# Side chain by side chain: a minibinder for UrtD

The target is UrtD, the ATP-binding protein of a urea ABC transporter from Alphaproteobacteria.

Target sequence: MTGITKKELLYIDGITVDFDGFKALNSLSFIIYYKSMQAIVGPNGAGKTTFMDIITGRTRPTSGKLVYKESINLLKYDEAAIVGLGIARKFQRPSIFPDQSVFENLKLAAFRKKNIINSFFYNQKNLDNEFLMHVIDQIGLDKFIYQKAGLLSHGQKQWLEIGMLLAQEAELLMLDEPVAGMTDEERVRTSELLKVISKEKTVIVIEHDMDFVESLNCPVTVLNDGSVLAEGTMEALKQNKEVIDVYLGR

Starting minibinder: MDEEEFEEFEEFLSQFPELARVFRQEYRDMGFSSGRDFFNEMEYDDEFGQFYEIFYLAFQEWKRRR

Co-folded model of the target and the binder:
């Protein structure tokens, strides 16, 4: 455990999502802390997608509490408003603007955050360009700044999408299978990137790849049948009989 | 989709020419014949993740301030 006593960023208490008798989430209780990384793993059908959906506002829970930053009831906000609160989600499939350059993609992401209040400053501020160049450096795309994003490799597109979340200045990043389809080298680079990001942001990683999750060296929560099955280090969880049984498909 | 909502979206885009240019370029390259058709698909299809979040969220936030 990090050993740092941290403030609660997201408090989930007793969340149930019932689709006509099928409980996709069943009294789920979970705490996410500021500036941390948390991995959520589990078999298909364990509730991972529904977990992301209730936080982003795509799905309304049947019951329970969802409190952000100690006082904000997320259940009072629609999906668009929740992203405005600093909660962003990277989907499993990369979603970038393929006909725009890497730099232009990042500018568009930053524009969303700032256009409502400071839009005329955006085009004239050297500071914004320096921030975006820093993001480009973080995601390892320095050599591709002006390259059309559609020409990037699959792994590079995933890094660009992570960079777009950083450019939005999101506080909570939910990454859905961020290493799907990556080489071993790319997975290592992604692990290193996420560790750096989690020093300043809160990161939730949804994955099924136990070796990648173990490389993150972060707390892990195992979901099964819509509930928390176990929590701990991935090393300890790989030895947990209940976890093993769930993954072997009993 | 609400006809009034797309008209509001066009008003939003008219205030941000760079965003309007990108929206038009991207939907044409995706094979949509109109921005209205793309806007409708963007609202209903998860495949447009960042398109949806960046364009739709900016639009909703702009509406909220008005």
């Amino acid at each position: 455990m990090t050993g740092i006593t941290k403030k609660e960023l997201l408090y989930i208490d007793g969340i149930t999502v019932d689709f006509d008798g099928f409980k996709a989430l069943n009294s789920l209780s979970f705490i996410i802390y500021y500036k941390s990384m948390q991995a959520i793993v589990g078999p298909n059908g364990a509730g991972k997608t529904t977990f992301m959906d209730i936080i982003t506002g795509r799905t309304r829970p049947t019951s329970g509490k969802l409190v952000y930053k100690e006082s904000i009831n997320l259940l009072k906000y629609d999906e668009a408003a929740i992203v405005g609160l600093g909660i962003a989600r990277k989907f499993q499939r990369p979603s970038i603007f393929p006909d725009q350059s890497v730099f232009e993609n990042l500018k568009l992401a930053a524009f969303r955050k700032k256009n409502i209040i400071n839009s005329f400053f955006y085009n004239q501020k050297n500071l914004d360009n320096e921030f975006l160049m820093h993001v480009i450096d973080q995601i390892g795309l320095d050599k591709f700044i002006y390259q059309k994003a559609g020409l990037l490799s699959h792994g590079q597109k995933q890094w660009l999408e992570i960079g777009m979340l950083l450019a939005q200045e999101a506080e909570l990043l939910m990454l859905d299978e961020p290493v799907a389809g990556m080489t071993d080298e790319e997975r290592v680079r992604t692990s290193e990137l996420l560790k750096v990001i989690s020093k300043e942001k809160t990161v939730i990683v949804i994955e099924h790849d136990m070796d990648f999750v173990e490389s993150l060296n972060c707390p892990v929560t195992v979901l099964n049948d819509g509930s928390v099955l176990a929590e701990g280090t991935m090393e300890a969880l790989k030895q947990n009989k209940e976890v093993i049984d769930v993954y072997l498909g009993r | 989709m609400d006809e009034e909502e797309f008209e509001e979206f066009e008003e939003f885009l008219s205030q941000f020419p760079e965003l309007a240019r990108v929206f038009r370029q991207e939907y044409r390259d995706m094979g949509f014949s109109s921005g209205r058709d793309f806007f409708n698909e963007m609202e209903y299809d998860d495949e447009f993740g960042q398109f949806y979040e960046i364009f739709y969220l900016a639009f909703q936030e702009w509406k909220r301030r008005r």

All structures and binding effects here are computed rather than measured, so they may be mistaken.

## Around the target's F97

The first candidate changes E to L at position 26, Y to N at 52 and F to V at 55. The binder's E26 and F55 rest against target F97, and its Y52 against target E79. Does predicted affinity rise or fall? It falls, so the starting design remains the incumbent. No reliable pose emerges to show which substitution is responsible.

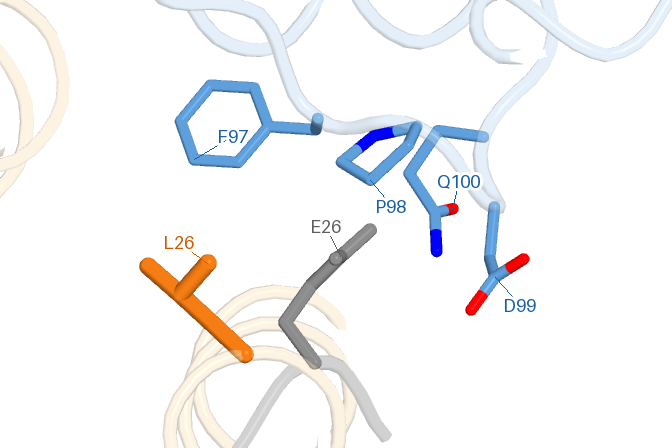
E to L at 26 near target F97 and D99, with the old side chain gray, the new one orange and target residues blue. Dashes in these pictures mark polar contacts in a single prediction; the discussion ignores those that don't recur across predictions.

Next come D to P at 46, Q to M at 50 and F to Y at 51. The binder's D46 forms a salt bridge with target R58, its Q50 meets target S95 and M164, and its F51 touches target F97. Is this predicted to be the better binder? Yes, and all three substitutions carry forward. The salt bridge goes, but M50 keeps the backbone hydrogen bond to target S95 and also reaches F97. Extra nonpolar packing may explain the gain.

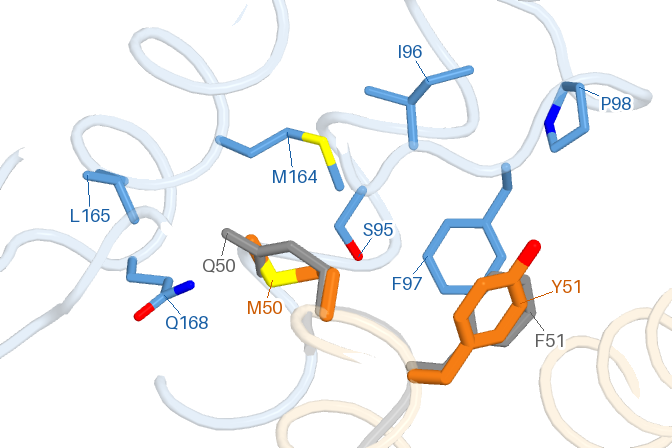
Q to M at 50 and F to Y at 51, beside target S95, F97 and M164.

## Where helices 2 and 4 meet the target

Now L becomes H at 57 and A becomes K at 58. The leucine lies against target E79 and A80, the alanine against target R112. Is modelled affinity enhanced over the incumbent? No, it is greatly diminished, with no dependable pose. A lysine beside the target's positive R112 could be repelled, and histidine may pack less well than leucine.

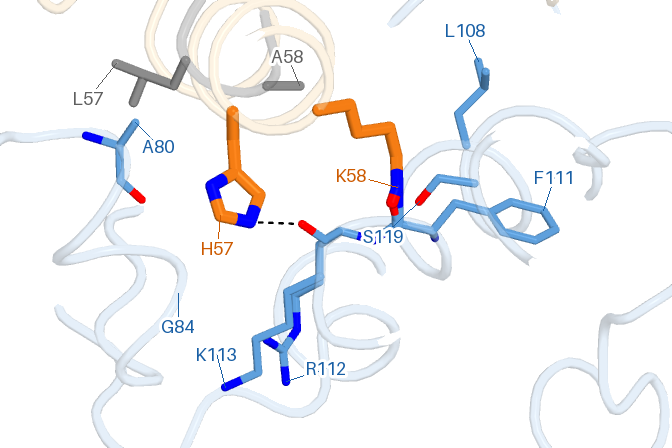
L to H at 57 and A to K at 58, near target A80, F111 and R112.

Consider V to I at 22 with Q to M at 60. The valine nestles among target F97, Q100 and L108, while the glutamine grazes target A80. With only these differences, would predicted binding stay the same? No, it would decrease. The binder's I22 keeps the same neighbors, M60 finds no lasting partner, and R64 loses a salt bridge to target D78. Perhaps position 22 has little room for a larger side chain.

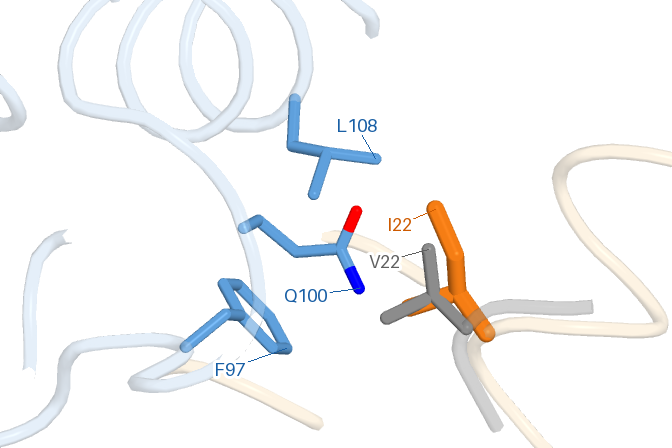
V to I at 22 among target F97, Q100 and L108.

Another candidate combines L to R at 19, Y to T at 52 and E to K at 53. The leucine touches target F111, while the tyrosine and glutamate hydrogen-bond to target E79 and Q168, respectively. Does it gain or lose computed affinity? It loses a great deal and has no convincing pose. Replacing a hydrophobic contact with a charge is one possible cause, and disrupting the hydrogen bonds is another.

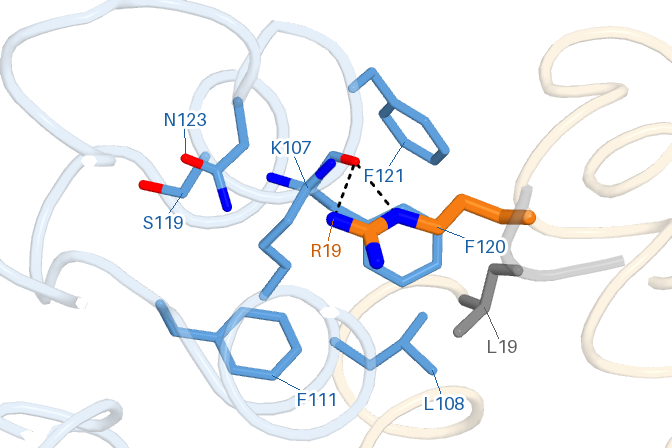
L to R at 19 near target K107, L108 and F111.

Suppose R becomes P at 21 and Y becomes E at 52. The arginine only brushes target Q100 and E104, and the tyrosine hydrogen-bonds to target E79. Is this candidate predicted to bind better? No, worse. Binder E52 forms a salt bridge with target R58 but sits near the target's negative E79. That repulsion may hurt, as may a proline within helix 2.

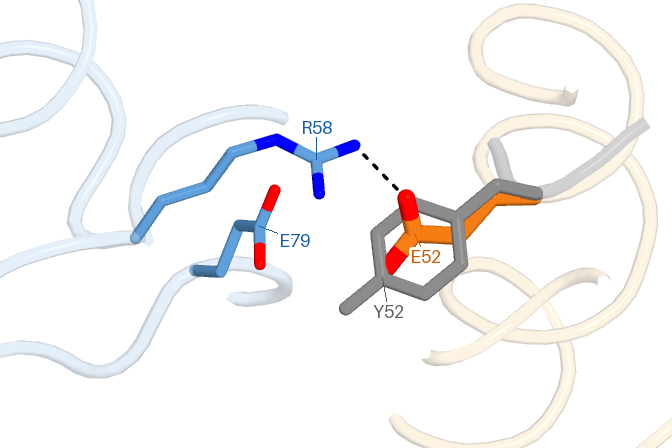
Y to E at 52 with target R58 and E79.

Next are V to A at 22, E to L at 26 and L to F at 57. The valine touches target F97, Q100 and L108; the glutamate meets target F97 near the acidic D99; the leucine contacts target E79 and A80. Is predicted affinity enhanced? Yes, and this becomes the incumbent. The binder's A22 and L26 still touch target F97, while its F57 spreads across target A80, V83, G84 and R112. Broader packing and less repulsion plausibly help. L26 also appeared in a losing candidate, so the accompanying substitutions seem to matter.

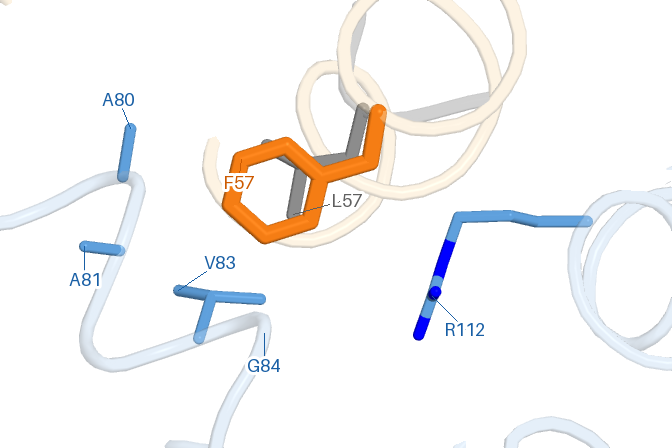
L to F at 57 near target A80, V83 and R112, with the old binder overlaid on the new pose.

On helix 2, A now becomes E at 22 and Q becomes R at 25. The alanine tucks against target F97 and L108, and the glutamine hydrogen-bonds to target Q100. Would modelled binding hold steady? No, it would drop sharply, leaving no trustworthy pose. Burying a carboxylate among hydrophobic residues is probably costly, though the arginine may contribute.

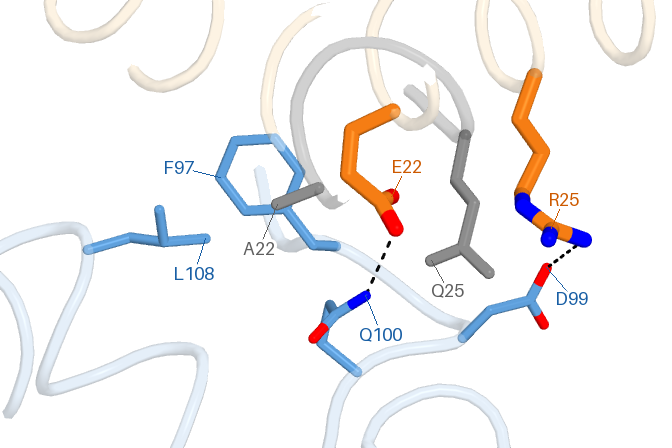
A to E at 22 and Q to R at 25, near target F97, Q100 and L108.

## Along helix 4 and the target's R112

Take E to T at 53 and E to D at 61. Binder E53 touches target V83 and Q168 and forms a salt bridge with R112, while binder E61 lies against target I116 and I117. Does predicted affinity go up or down? Up, and both substitutions stay. The binder's T53 hardly reaches the target, and D61 takes over the salt bridge. The target's arginine may be better paired from this position.

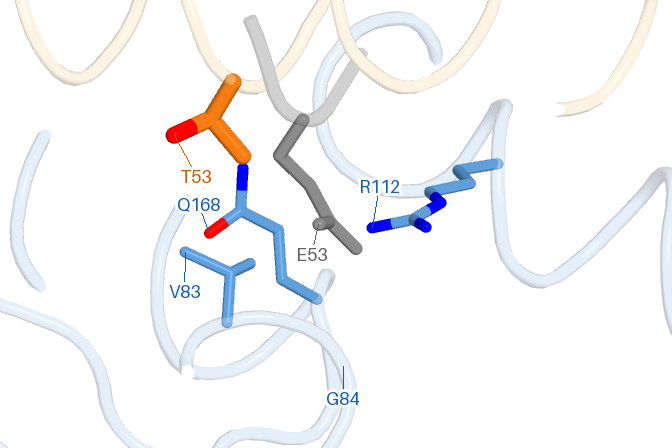
E to T at 53 beside target V83, R112 and Q168.

Then come G to T at 49 and Y to K at 52. The glycine skims target F91, and the tyrosine by now has no stable partner. Is this the better binder in the prediction? Yes, and it becomes the incumbent. Neither position gains a contact, although binder A58 settles back against target R112. The contacts offer no clear explanation.

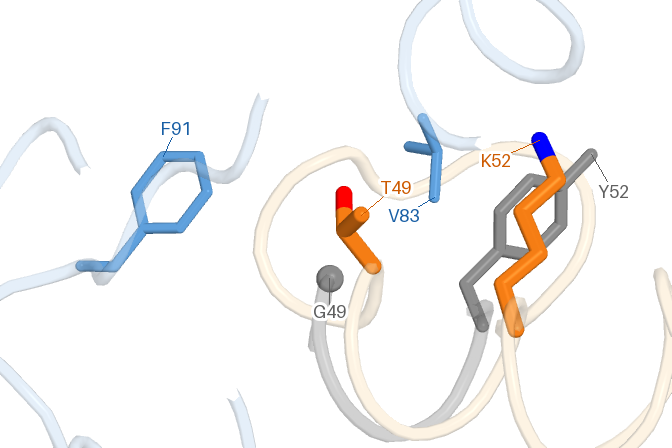
G to T at 49 and Y to K at 52, with target V83 and F91.

The next candidate changes L to V at 26 and A to S at 58. The leucine touches target F97, and the alanine touches target F111 and R112. Is computed affinity enhanced? No, it is comparable, and the incumbent stays. Valine still reaches target F97, and serine keeps target F111 while losing R112. These modest changes appear to be tolerated.

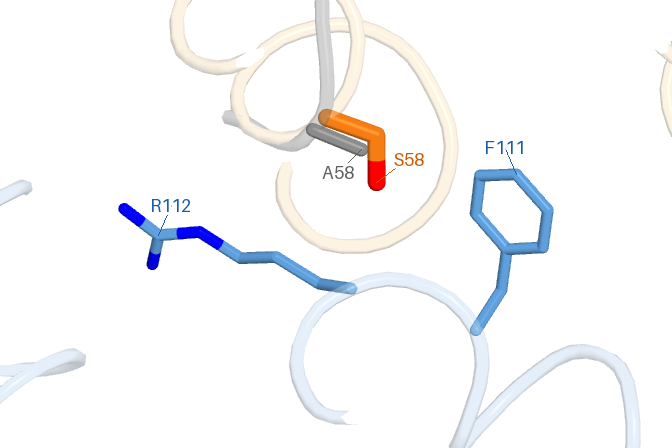
A to S at 58 beside target F111 and R112.

## The target's S95 loop and the interface edges

Now D becomes K at 29, E becomes I at 47 and Y becomes M at 51. The aspartate sits near target D99, and the glutamate contacts target F91 and S95. The tyrosine lies along target S95 through F97, hydrogen-bonding to the I96 backbone. Would predicted binding be unchanged? No, it would fall steeply, and no pose is credible. Losing the tyrosine's ring and hydroxyl is a plausible cause, though it is not tested alone.

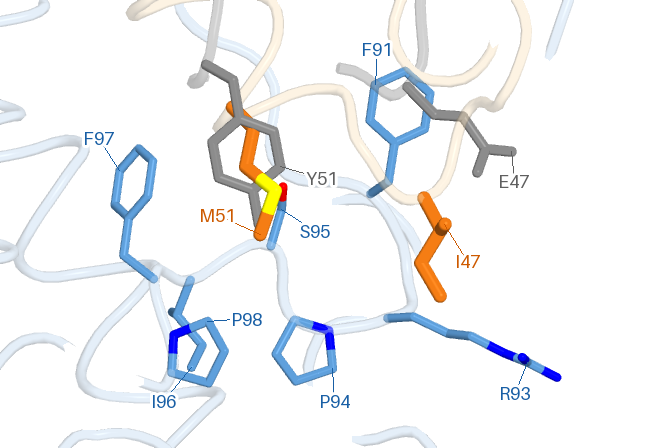
Y to M at 51 and E to I at 47, near target F91, S95, I96 and F97.

Consider F to Y at both 16 and 57, plus R to K at 64. Binder F16 touches target F111, binder F57 covers target A80, V83 and R112, and the arginine has no regular partner. Is modelled affinity gained or lost? Neither, so the incumbent remains. Both tyrosines preserve the packing, with binder Y16 adding target N115, and the lysine stays free. The rings seem to matter more than the hydroxyls.

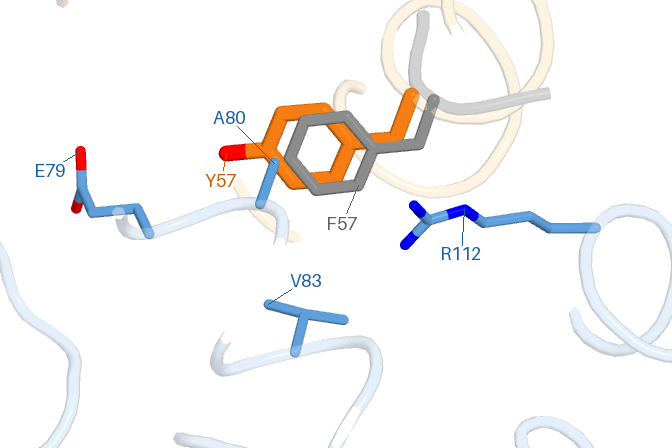
F to Y at 57 against target A80, V83 and R112.

Another pairing is M to Y at 50 and D to Q at 61. The methionine fits against target S95, M164 and L165, and the aspartate pairs with target R112. Is this predicted to bind better? No, far worse. Binder Y50 loses target L165, binder Q61 cannot form the salt bridge, and binder E47 lets go of target F91 and S95. A bulky ring and a missing charge could each contribute.

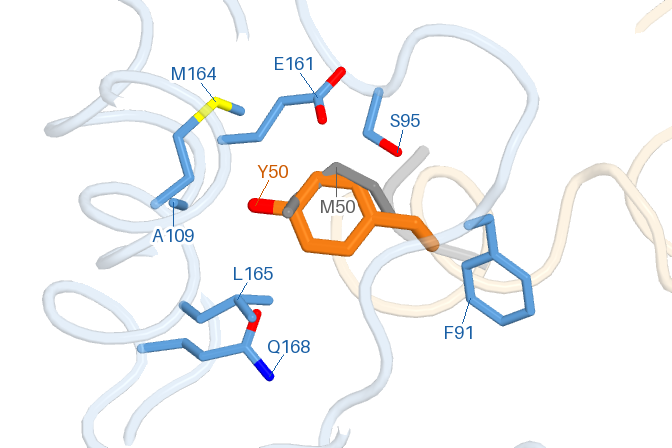
M to Y at 50 near target S95, M164 and L165.

Next, F becomes I at 16, L becomes K at 26 and Y becomes Q at 51. The old residues touch target F111, F97 and the S95 to F97 stretch, respectively. Is expected affinity enhanced? No, it is much diminished. The isoleucine reaches target F111 and F120, while the lysine and glutamine both touch target F97 and hydrogen-bond to the I96 backbone. Those bonds may be poor compensation for the lost hydrophobic surface.

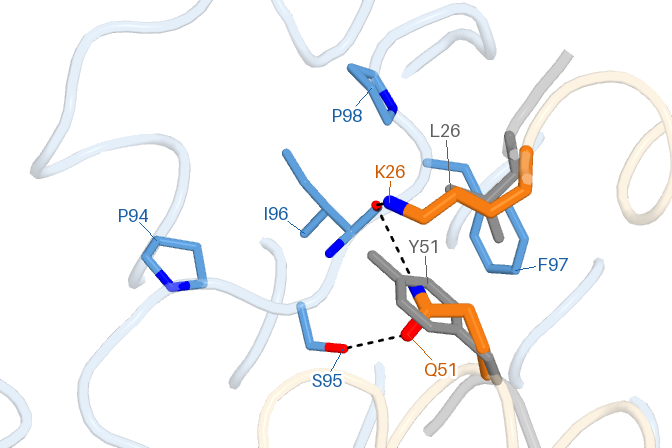
Y to Q at 51 and L to K at 26, along target S95, I96 and F97.

Take D to Y at 29, E to L at 43 and Q to L at 60. The aspartate lies near the target's like-charged D99, and the other two have no consistent contact. Would predicted binding remain the same? No, it would increase, and all three are kept. Binder Y29 rests on target P98, binder L60 grazes target A80, and binder L43 stays free. The binder's F16, D61 and R65 also pick up target I116. Trading repulsion for packing at 29 is a reasonable but unproven explanation.

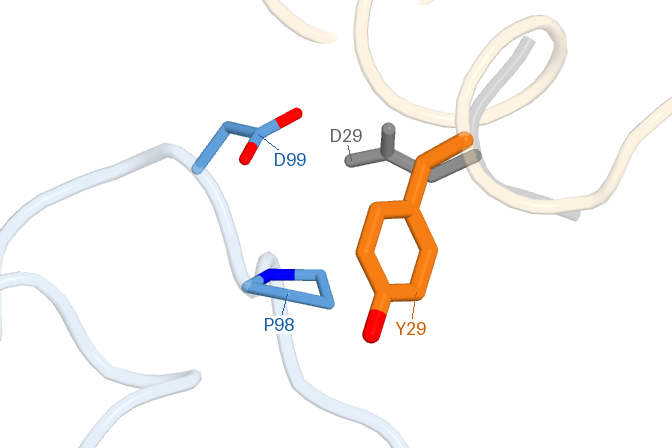
D to Y at 29 beside target P98 and D99.

## What the UrtD surface wants

That candidate is the best overall, predicted to bind far better than the start.

Final sequence: MDEEEFEEFEEFLSQFPELARAFRQLYRYMGFSSGRDFFNEMLYDPEFTMYKTIFYFAFLDWKRRR

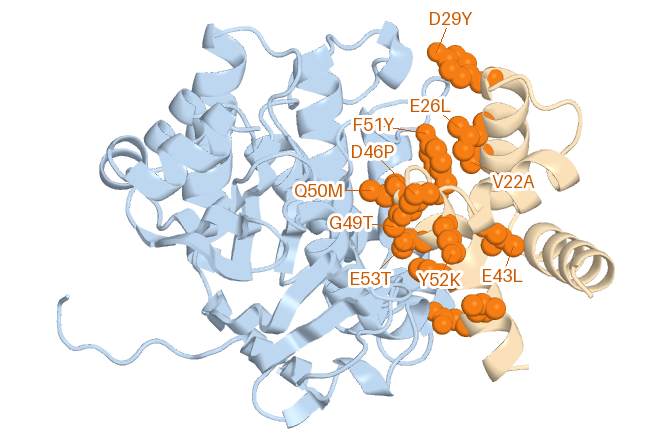
The final complex, with the target pale blue, the binder pale orange and side chains that differ from the start as orange spheres.

The predictions favor a hydrophobic cluster around target F97 and L108, built from a small A22 and the binder's L26, Y51, I54 and F55, with Y51 also hydrogen-bonding to the target backbone. They favor flexible methionine at 50 against target M164 and L165, an aromatic ring at 57 over target A80 and V83, and tyrosine at 29 on target P98. The binder's nonpolar F16 and L19 cover target F111, its Q25 hydrogen-bonds to target Q100, and its acidic D61 pairs with target R112.

They disfavor candidates that put charges at binder positions 19, 22 or 58, lysine at 26, proline at 21, tyrosine at 50 or an acid at 52, and those that remove the ring at 51. Because every substitution arrives with others, each preference is an inference from combinations.